# Editing a nanobody against Arabidopsis WDR55

The target is WD repeat-containing protein 55 (WDR55) from Arabidopsis thaliana: MEIDLGANAFGIDFHPSTNLVAAGLIDGHLHLYRYDSDSSLVRERKVRAHKESCRAVRFIDDGQRIVTASADCSILATDVETGAQVAHLENAHEDAVNTLINVTETTIASGDDKGCVKIWDTRQRSCSHEFNAHEDYISGMTFASDSMKLVVTSGDGTLSVCNLRTSKVQSQSEFSEDELLSVVIMKNGRKVICGTQNGTLLLYSWGFFKDCSDRFVDLAPNSVDALLKLDEDRLITGCDNGIISLVGILPNRIIQPIGSHDYPIEDLALSHDKKFLGSTAHDSMLKLWNLEEILEGSNVNSGNASGAAEDSDSDNDGMDLDNDPSKSSKGSKRKTKSKANTLNATNNFFADL

The starting nanobody is: DVQLVESGGGLVQPGGSLRLSCAASGFTFSRYYVGWFRQAPGKEREFIGAITYSGGSTYYAVSEKGRFTISRDNSKNTLYLQMNSLRPEDTAVYYCAAQKRYFIGYTYEYDYWGQGTLVTVSS

Predicted structure:
Amino acid sequence: MEIDLGANAFGIDFHPSTNLVAAGLIDGHLHLYRYDSDSSLVRERKVRAHKESCRAVRFIDDGQRIVTASADCSILATDVETGAQVAHLENAHEDAVNTLINVTETTIASGDDKGCVKIWDTRQRSCSHEFNAHEDYISGMTFASDSMKLVVTSGDGTLSVCNLRTSKVQSQSEFSEDELLSVVIMKNGRKVICGTQNGTLLLYSWGFFKDCSDRFVDLAPNSVDALLKLDEDRLITGCDNGIISLVGILPNRIIQPIGSHDYPIEDLALSHDKKFLGSTAHDSMLKLWNLEEILEGSNVNSGNASGAAEDSDSDNDGMDLDNDPSKSSKGSKRKTKSKANTLNATNNFFADL
Amino acid sequence: DVQLVESGGGLVQPGGSLRLSCAASGFTFSRYYVGWFRQAPGKEREFIGAITYSGGSTYYAVSEKGRFTISRDNSKNTLYLQMNSLRPEDTAVYYCAAQKRYFIGYTYEYDYWGQGTLVTVSS
Repeated sequence: MEIDLGANAFGIDFHPSTNLVAAGLIDGHLHLYRYDSDSSLVRERKVRAHKESCRAVRFIDDGQRIVTASADCSILATDVETGAQVAHLENAHEDAVNTLINVTETTIASGDDKGCVKIWDTRQRSCSHEFNAHEDYISGMTFASDSMKLVVTSGDGTLSVCNLRTSKVQSQSEFSEDELLSVVIMKNGRKVICGTQNGTLLLYSWGFFKDCSDRFVDLAPNSVDALLKLDEDRLITGCDNGIISLVGILPNRIIQPIGSHDYPIEDLALSHDKKFLGSTAHDSMLKLWNLEEILEGSNVNSGNASGAAEDSDSDNDGMDLDNDPSKSSKGSKRKTKSKANTLNATNNFFADL
Repeated sequence: DVQLVESGGGLVQPGGSLRLSCAASGFTFSRYYVGWFRQAPGKEREFIGAITYSGGSTYYAVSEKGRFTISRDNSKNTLYLQMNSLRPEDTAVYYCAAQKRYFIGYTYEYDYWGQGTLVTVSS
């Protein structure tokens, strides 16, 4: 199902428990849409959130509020039910704010065009941490809740790991020869996957971030602007050729197409129940893809496999990747991507800071 | 210092063709999305089209499909606009522009702009 937004959208996020989806638009508007299984997609609200492009959007507080970030350097919180402004941080960053993620139930992270990352307490509405590891725009962020580490990627071609417990940049990768655009954590926290401007996926082993341990080069030579974790073995790519693909990681392969736009993909998100994939592109369109139907004929690896690599039959299979010492020295960079997963994961998996 | 320099403009008769070039320097051209805009006398600047950093995908304004072709040569740091079947309405100053992060057709999202080259279509 699809709808014309009337302008290009930069960011998309799904409500954590209801059939709402939010989009942040290039003209500074925030749109809310209600959807149902009958392919109905209806605008429920339009808010003039910012005077410049609305570059990122996230639901917070169990979906009661939406946080938006803008090229005007501000961060705004909007009440979902009323559309009213709840908080406005007019000078949240010194530069355009490009990305937001949920960190914990009460914290979010923001990244700007010049490499600054800030952590915000949503109840106190104050900045609790600031990290300045990067020399170019922040492109993506992802959070490892068990270690309280934020993984950040940048157009400077590096990733960094920011330790929220110590308030320090714990590590930073070597230059990867390309800009990093997107990032996810997979394989139960053992691997970090980055999308690059040339279409390569870089795979880093957790804790060994100096250089990547593997490269997946079979994608077309088109930038991977969006990565979305589907499960611990599969991710979804969105590229600037408009193609959306299901991709397996270790073994690395393109599993199947999911969908397309005629123009570059800007963002991807999953609905709260994982039944729909939302995509935005430079065609002013919001598209919702029914993943259950699209993946129905695929070789689903709910513990088996295609690759059923009956890998689970071998006691060594899962450990081979973790126990390879050469991979420890190869890791060298990365970054964040994961709007829908971050809040829902935070709410679903832990509650403390 | 960043520069984008357009060339190839001039006077051409209706139905004619013209090829514009945009030479880039001072930044890593191959890592930027680049596009063409034009501004006719007394009008707002309008988007013509853009091309991804690799040249793999192009996007054109609806009114210009089929007449104009955008290409790039990253080894020469140059963006091109081939214009065919020119009309008097195509008379304008033509600009190239570059942006790093987003592939868009909106003027306020571009980081760098050229000075422009005048194209006059007149008999």

Numbering runs sequentially along each chain, without an antibody scheme. The target site combines acidic residues (Asp113, Asp136, Glu179, Asp240) with nonpolar and aromatic ones (Phe10, Ile26, Tyr137, Tyr263, His282) and the basic Arg55.

All structures and outcomes here are computed rather than measured. Each variant is compared with the parent sequence, meaning the best design so far.

## Serine in place of Thr52 and Ile104, phenylalanine in place of Tyr110

In the binder, Thr52 (CDR2) rests against target Asp240, Ile104 (CDR3) grazes target His282, and Tyr110 (CDR3) has no lasting contact.

Honestly, this mutant looks like a step backward in the prediction. It has no reliable pose, so contacts cannot tell us which edit is responsible.

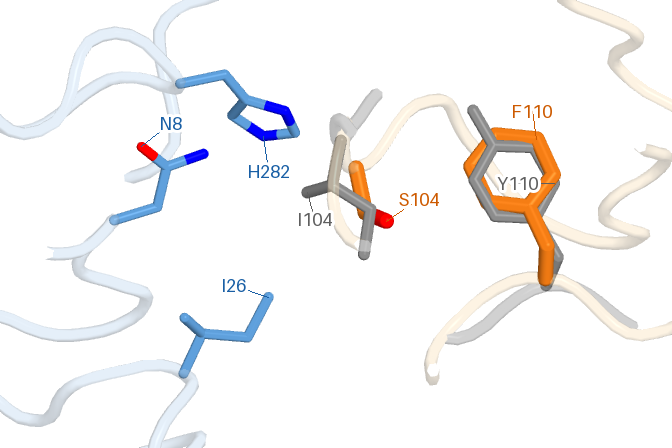
Serine in place of Ile104 and phenylalanine in place of Tyr110, with old side chains gray, new ones orange, and target Asn8, Ile26 and His282 blue. Only one of the repeated predictions is pictured each time, with dashes for its possible hydrogen bonds; the text counts only contacts that most of the models share.

## Arginine in place of Tyr33, serine in place of Thr52 and Ile104

Tyr33 (CDR1) hydrogen-bonds to target Asp240, which Thr52 also touches, while Ile104 brushes target His282.

This variant gives a predicted affinity loss. Arginine could in principle pair with an aspartate, but the placement is too uncertain to check that.

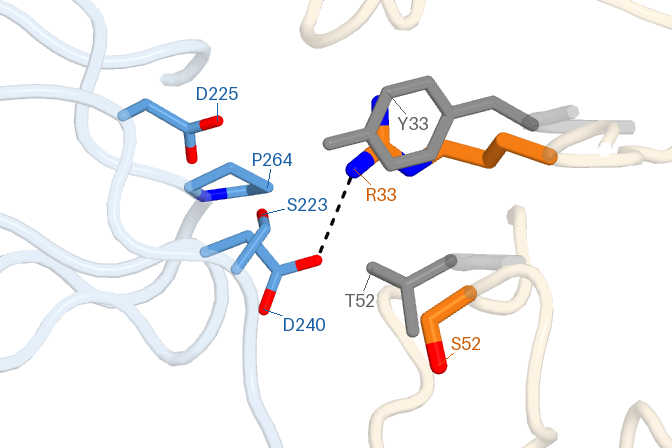
Arginine in place of Tyr33 and serine in place of Thr52, with target Ser223, Asp225, Asp240 and Pro264.

## Tyrosine in place of Gly55

The binder's Gly55 (CDR2) makes no consistent target contact.

My guess from the modelling is that tyrosine weakens binding. No dependable pose emerges, though the loop may need glycine's small size or backbone freedom.

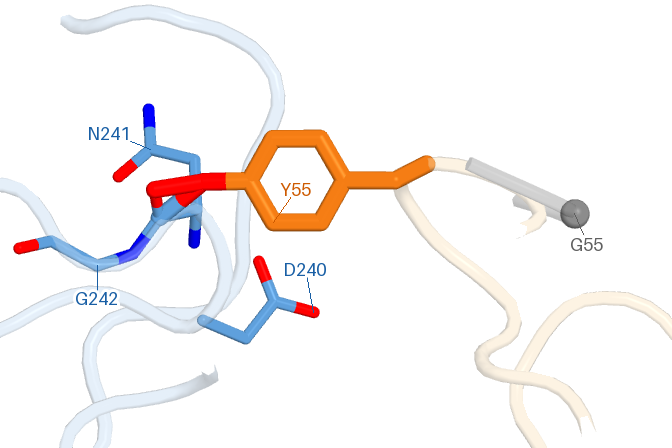
Tyrosine in place of Gly55, with the old binder overlaid on the new pose and target Asp240, Asn241 and Gly242 drawn.

## Serine in place of Thr52 and Ile104, glycine in place of Gln99

Gln99 (CDR3) has no regular target partner; Thr52 meets target Asp240 and Ile104 skims target His282.

Frankly, this looks like a predicted setback, again without a trustworthy pose. The recurring serine pair is suspect, perhaps because it removes branched side chains, but it is never tested alone.

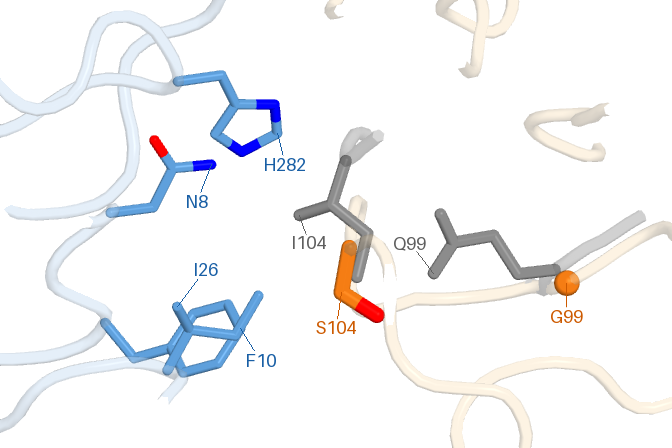
Serine in place of Ile104 and glycine in place of Gln99, with target Asn8, Phe10, Ile26 and His282.

## Tryptophan in place of Tyr33, arginine in place of Lys100

Tyr33 hydrogen-bonds to target Asp240. Lys100 (CDR3) forms salt bridges with target Asp136 and Glu179 and lies against Tyr137.

The result is a large predicted affinity gain, and this variant becomes the parent sequence. In a shifted pose, Trp33 presses against target Asp240 and Pro264, while Arg100 keeps the salt bridges. Binder Arg101 gains a bridge to target Asp113, although it also approaches the like-charged Arg55. Arginine's broad guanidinium group may span the acidic pair better than lysine's amine, but this variant cannot separate the edits.

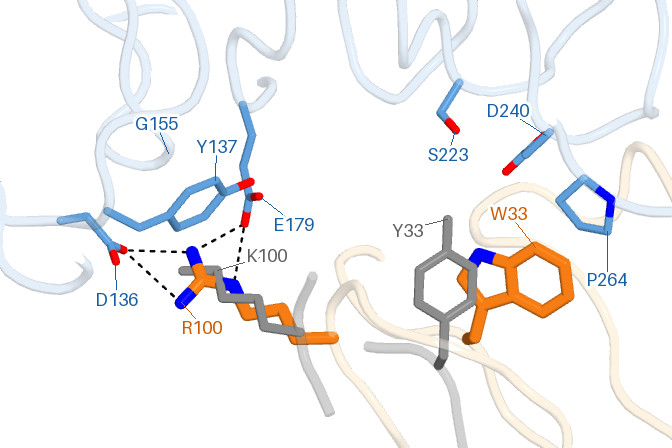
Arginine in place of Lys100 and tryptophan in place of Tyr33, with target Asp136, Glu179, Asp240 and Pro264.

## Serine in place of Gly35, arginine in place of Tyr53

Gly35 (CDR1) has no stable target contact, and Tyr53 (CDR2) leans on target Gln197 and Ser223.

I expect these edits to leave binding about unchanged, so neither is kept. Arg53 bridges to target Asp225 and Asp240, but the pose moves and binder Trp33 loses its contact with Asp240. The gains and losses may cancel.

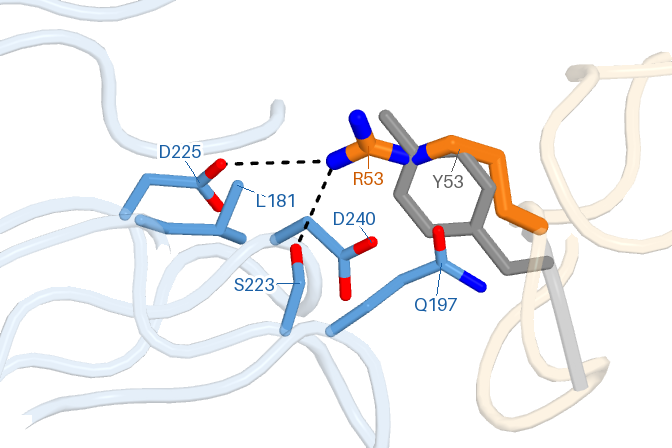
Arginine in place of Tyr53, with target Gln197, Ser223, Asp225 and Asp240.

## Histidine in place of Gly56

Gly56 (CDR2) lightly touches target Pro221 and Asn222.

Honestly, the modelled mutant looks like a wash, and the parent sequence stays. His56 reaches target Pro221, Leu343 and Asn344, while binder Thr52 and Tyr53 lose contacts as the pose shifts. This seems to trade one patch for another.

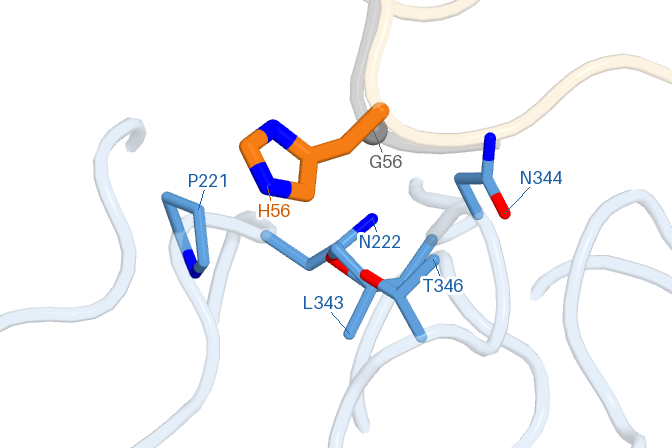
Histidine in place of Gly56, with the old binder overlaid on the new pose and target Pro221, Asn222, Leu343 and Asn344 drawn.

## Lysine in place of Arg31, serine in place of Gly35

Arg31 (CDR1) hydrogen-bonds to the target's Glu177 backbone and touches Glu179. Gly35 has no steady partner.

Predicted affinity rises, and both edits carry forward. Lys31 keeps only the Glu179 contact, and Ser35 makes none. In the adjusted pose, binder Arg100 hydrogen-bonds to the target's Gly155 backbone and binder Phe103 meets target Ala9, so the benefit may be indirect.

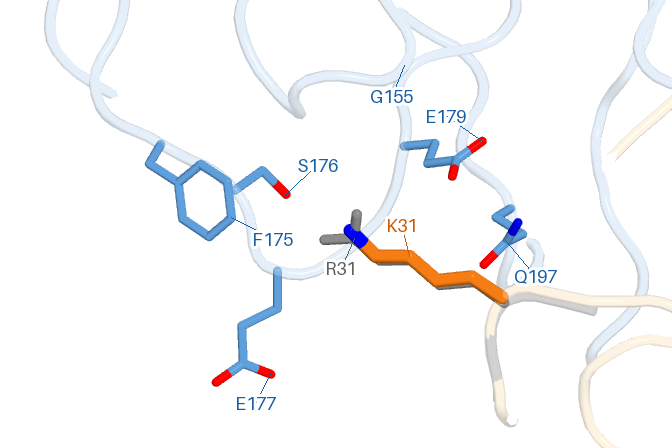
Lysine in place of Arg31, with target Gly155, Glu177 and Glu179.

## Proline in place of Thr107

Thr107 (CDR3) does not consistently touch the target.

My reading of the prediction is that binding stays about the same, so threonine remains. Proline makes no steady contact either, and the loop apparently tolerates its rigidity.

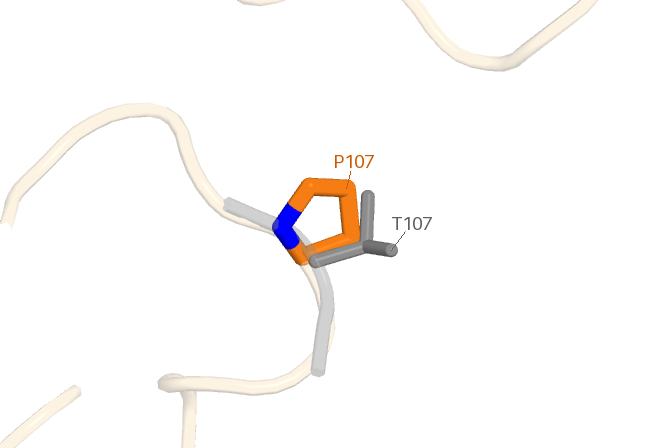
Proline in place of Thr107, with no target residue near enough to draw.

## Arginine in place of Lys31

Binder Lys31 sits against target Glu179.

In truth, this reversal looks like a computed tie, and it is not kept. Arg31 adds a salt bridge to Glu179, but binder Arg100 loses its bond to target Gly155. Either basic residue seems acceptable, which hints that Ser35 supplied the earlier gain.

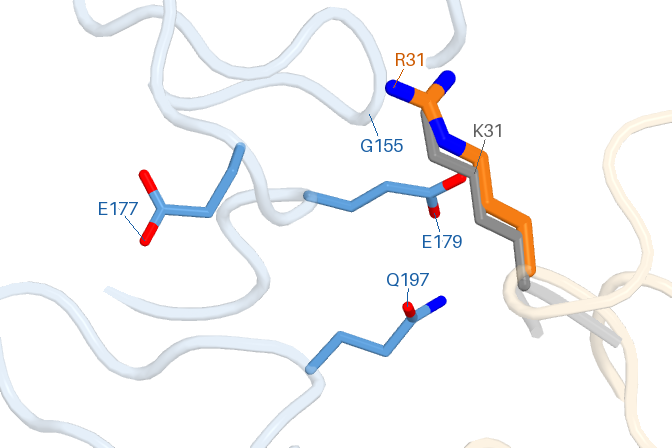
Arginine in place of Lys31, with target Gly155, Glu177, Glu179 and Gln197.

## Serine in place of Gly55, proline in place of Thr107

Neither binder residue has a persistent target contact.

This variant comes out as a predicted affinity loss. The new residues find no partners, and binder Arg101 loses its bridge to target Asp113. Since proline alone is neutral, suspicion falls on Ser55. As with tyrosine there, the loop may miss glycine's flexibility.

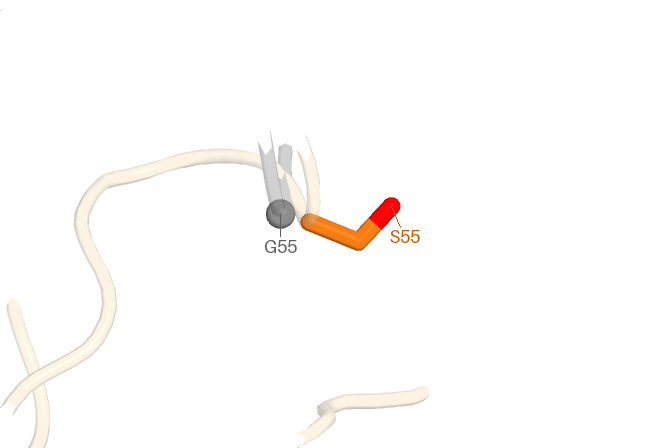
Serine in place of Gly55, with no target residue within drawing range.

## Arginine in place of Lys31, tyrosine in place of Trp33

Lys31 touches target Glu179, and Trp33 lies against target Asp240 and Pro264.

My guess, going by the prediction, is that this pair strengthens binding, and it becomes the parent sequence. Arg31 bridges to target Glu179 and bonds to the Gly155 backbone, while Tyr33 regains its hydrogen bond to target Asp240. Arg31 alone is neutral, so tyrosine probably makes the difference, its hydroxyl suiting the carboxylate. That also suggests Arg100 drove the earlier large gain.

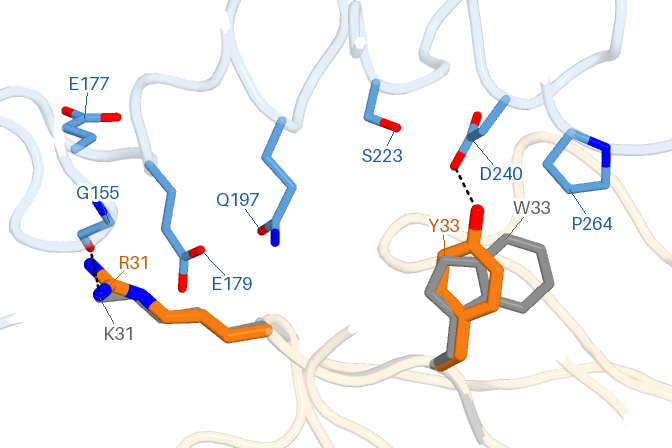
Tyrosine in place of Trp33 and arginine in place of Lys31, with target Gly155, Glu179, Asp240 and Pro264.

## Glycine in place of Ser35, serine in place of Thr52 and Ile104

Ser35 has no steady contact, and Thr52 touches target Asp240. Ile104 now nestles against target His282 and hydrogen-bonds to it through its own backbone.

Honestly, this mutant looks like a big predicted step backward. No convincing pose remains to explain why, though every variant carrying this serine pair fares worse.

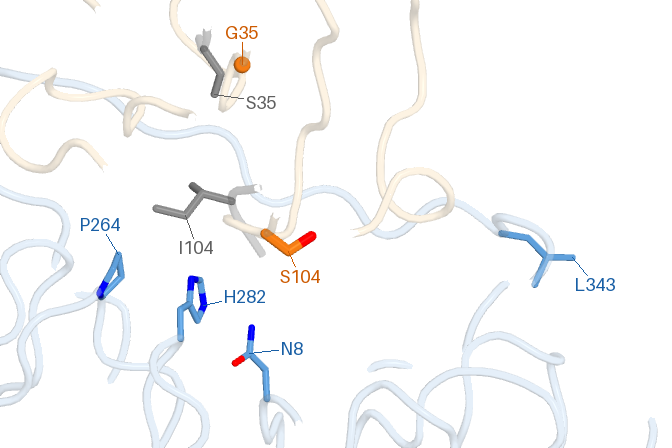
Serine in place of Ile104 and glycine in place of Ser35, with target Asn8, Pro264, His282 and Leu343.

## Glutamate in place of Arg100

Binder Arg100 bridges target Asp136 and Glu179 and rests on Tyr137.

Here the predicted affinity loss is large. Glu100 puts a negative charge beside those same carboxylates, so repulsion most likely replaces attraction.

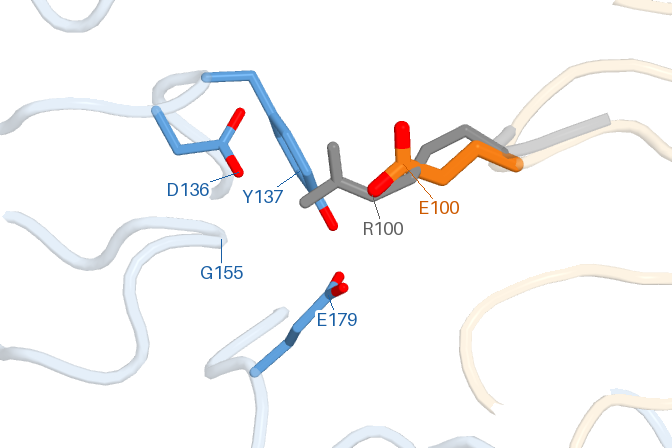
Glutamate in place of Arg100, with target Asp136, Tyr137, Gly155 and Glu179.

## What this target wants from a binder

The best design is the variant that restores Arg31 and Tyr33: DVQLVESGGGLVQPGGSLRLSCAASGFTFSRYYVSWFRQAPGKEREFIGAITYSGGSTYYAVSEKGRFTISRDNSKNTLYLQMNSLRPEDTAVYYCAAQRRYFIGYTYEYDYWGQGTLVTVSS

Its net edits are serine in place of Gly35 and arginine in place of Lys100. It is predicted to be far better than the start, with a confidently modelled interface.

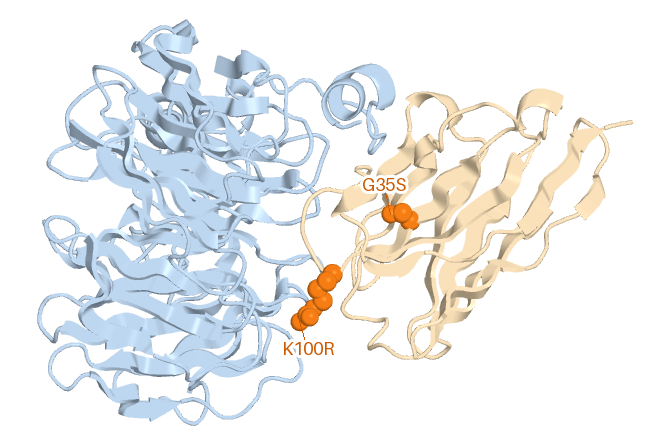
The final complex, with the target pale blue, the binder pale orange and side chains that differ from the start as orange spheres.

The predictions favor positive charge facing the target's acids: Arg100 at Asp136 and Glu179, Arg101 at Asp113, and a basic residue at binder position 31. They favor Tyr33 against target Asp240 and, tentatively, Ser35 as indirect support.

Binder aromatics carry much of the remaining modelled interface, although these are never varied: Tyr59 on target Tyr263, Tyr102 and Phe103 on target Phe10, and Tyr106 and Tyr108 on target Ile26.

The predictions argue against an acid at binder position 100, replacing Gly55, or shrinking Thr52 and Ile104 together to serine.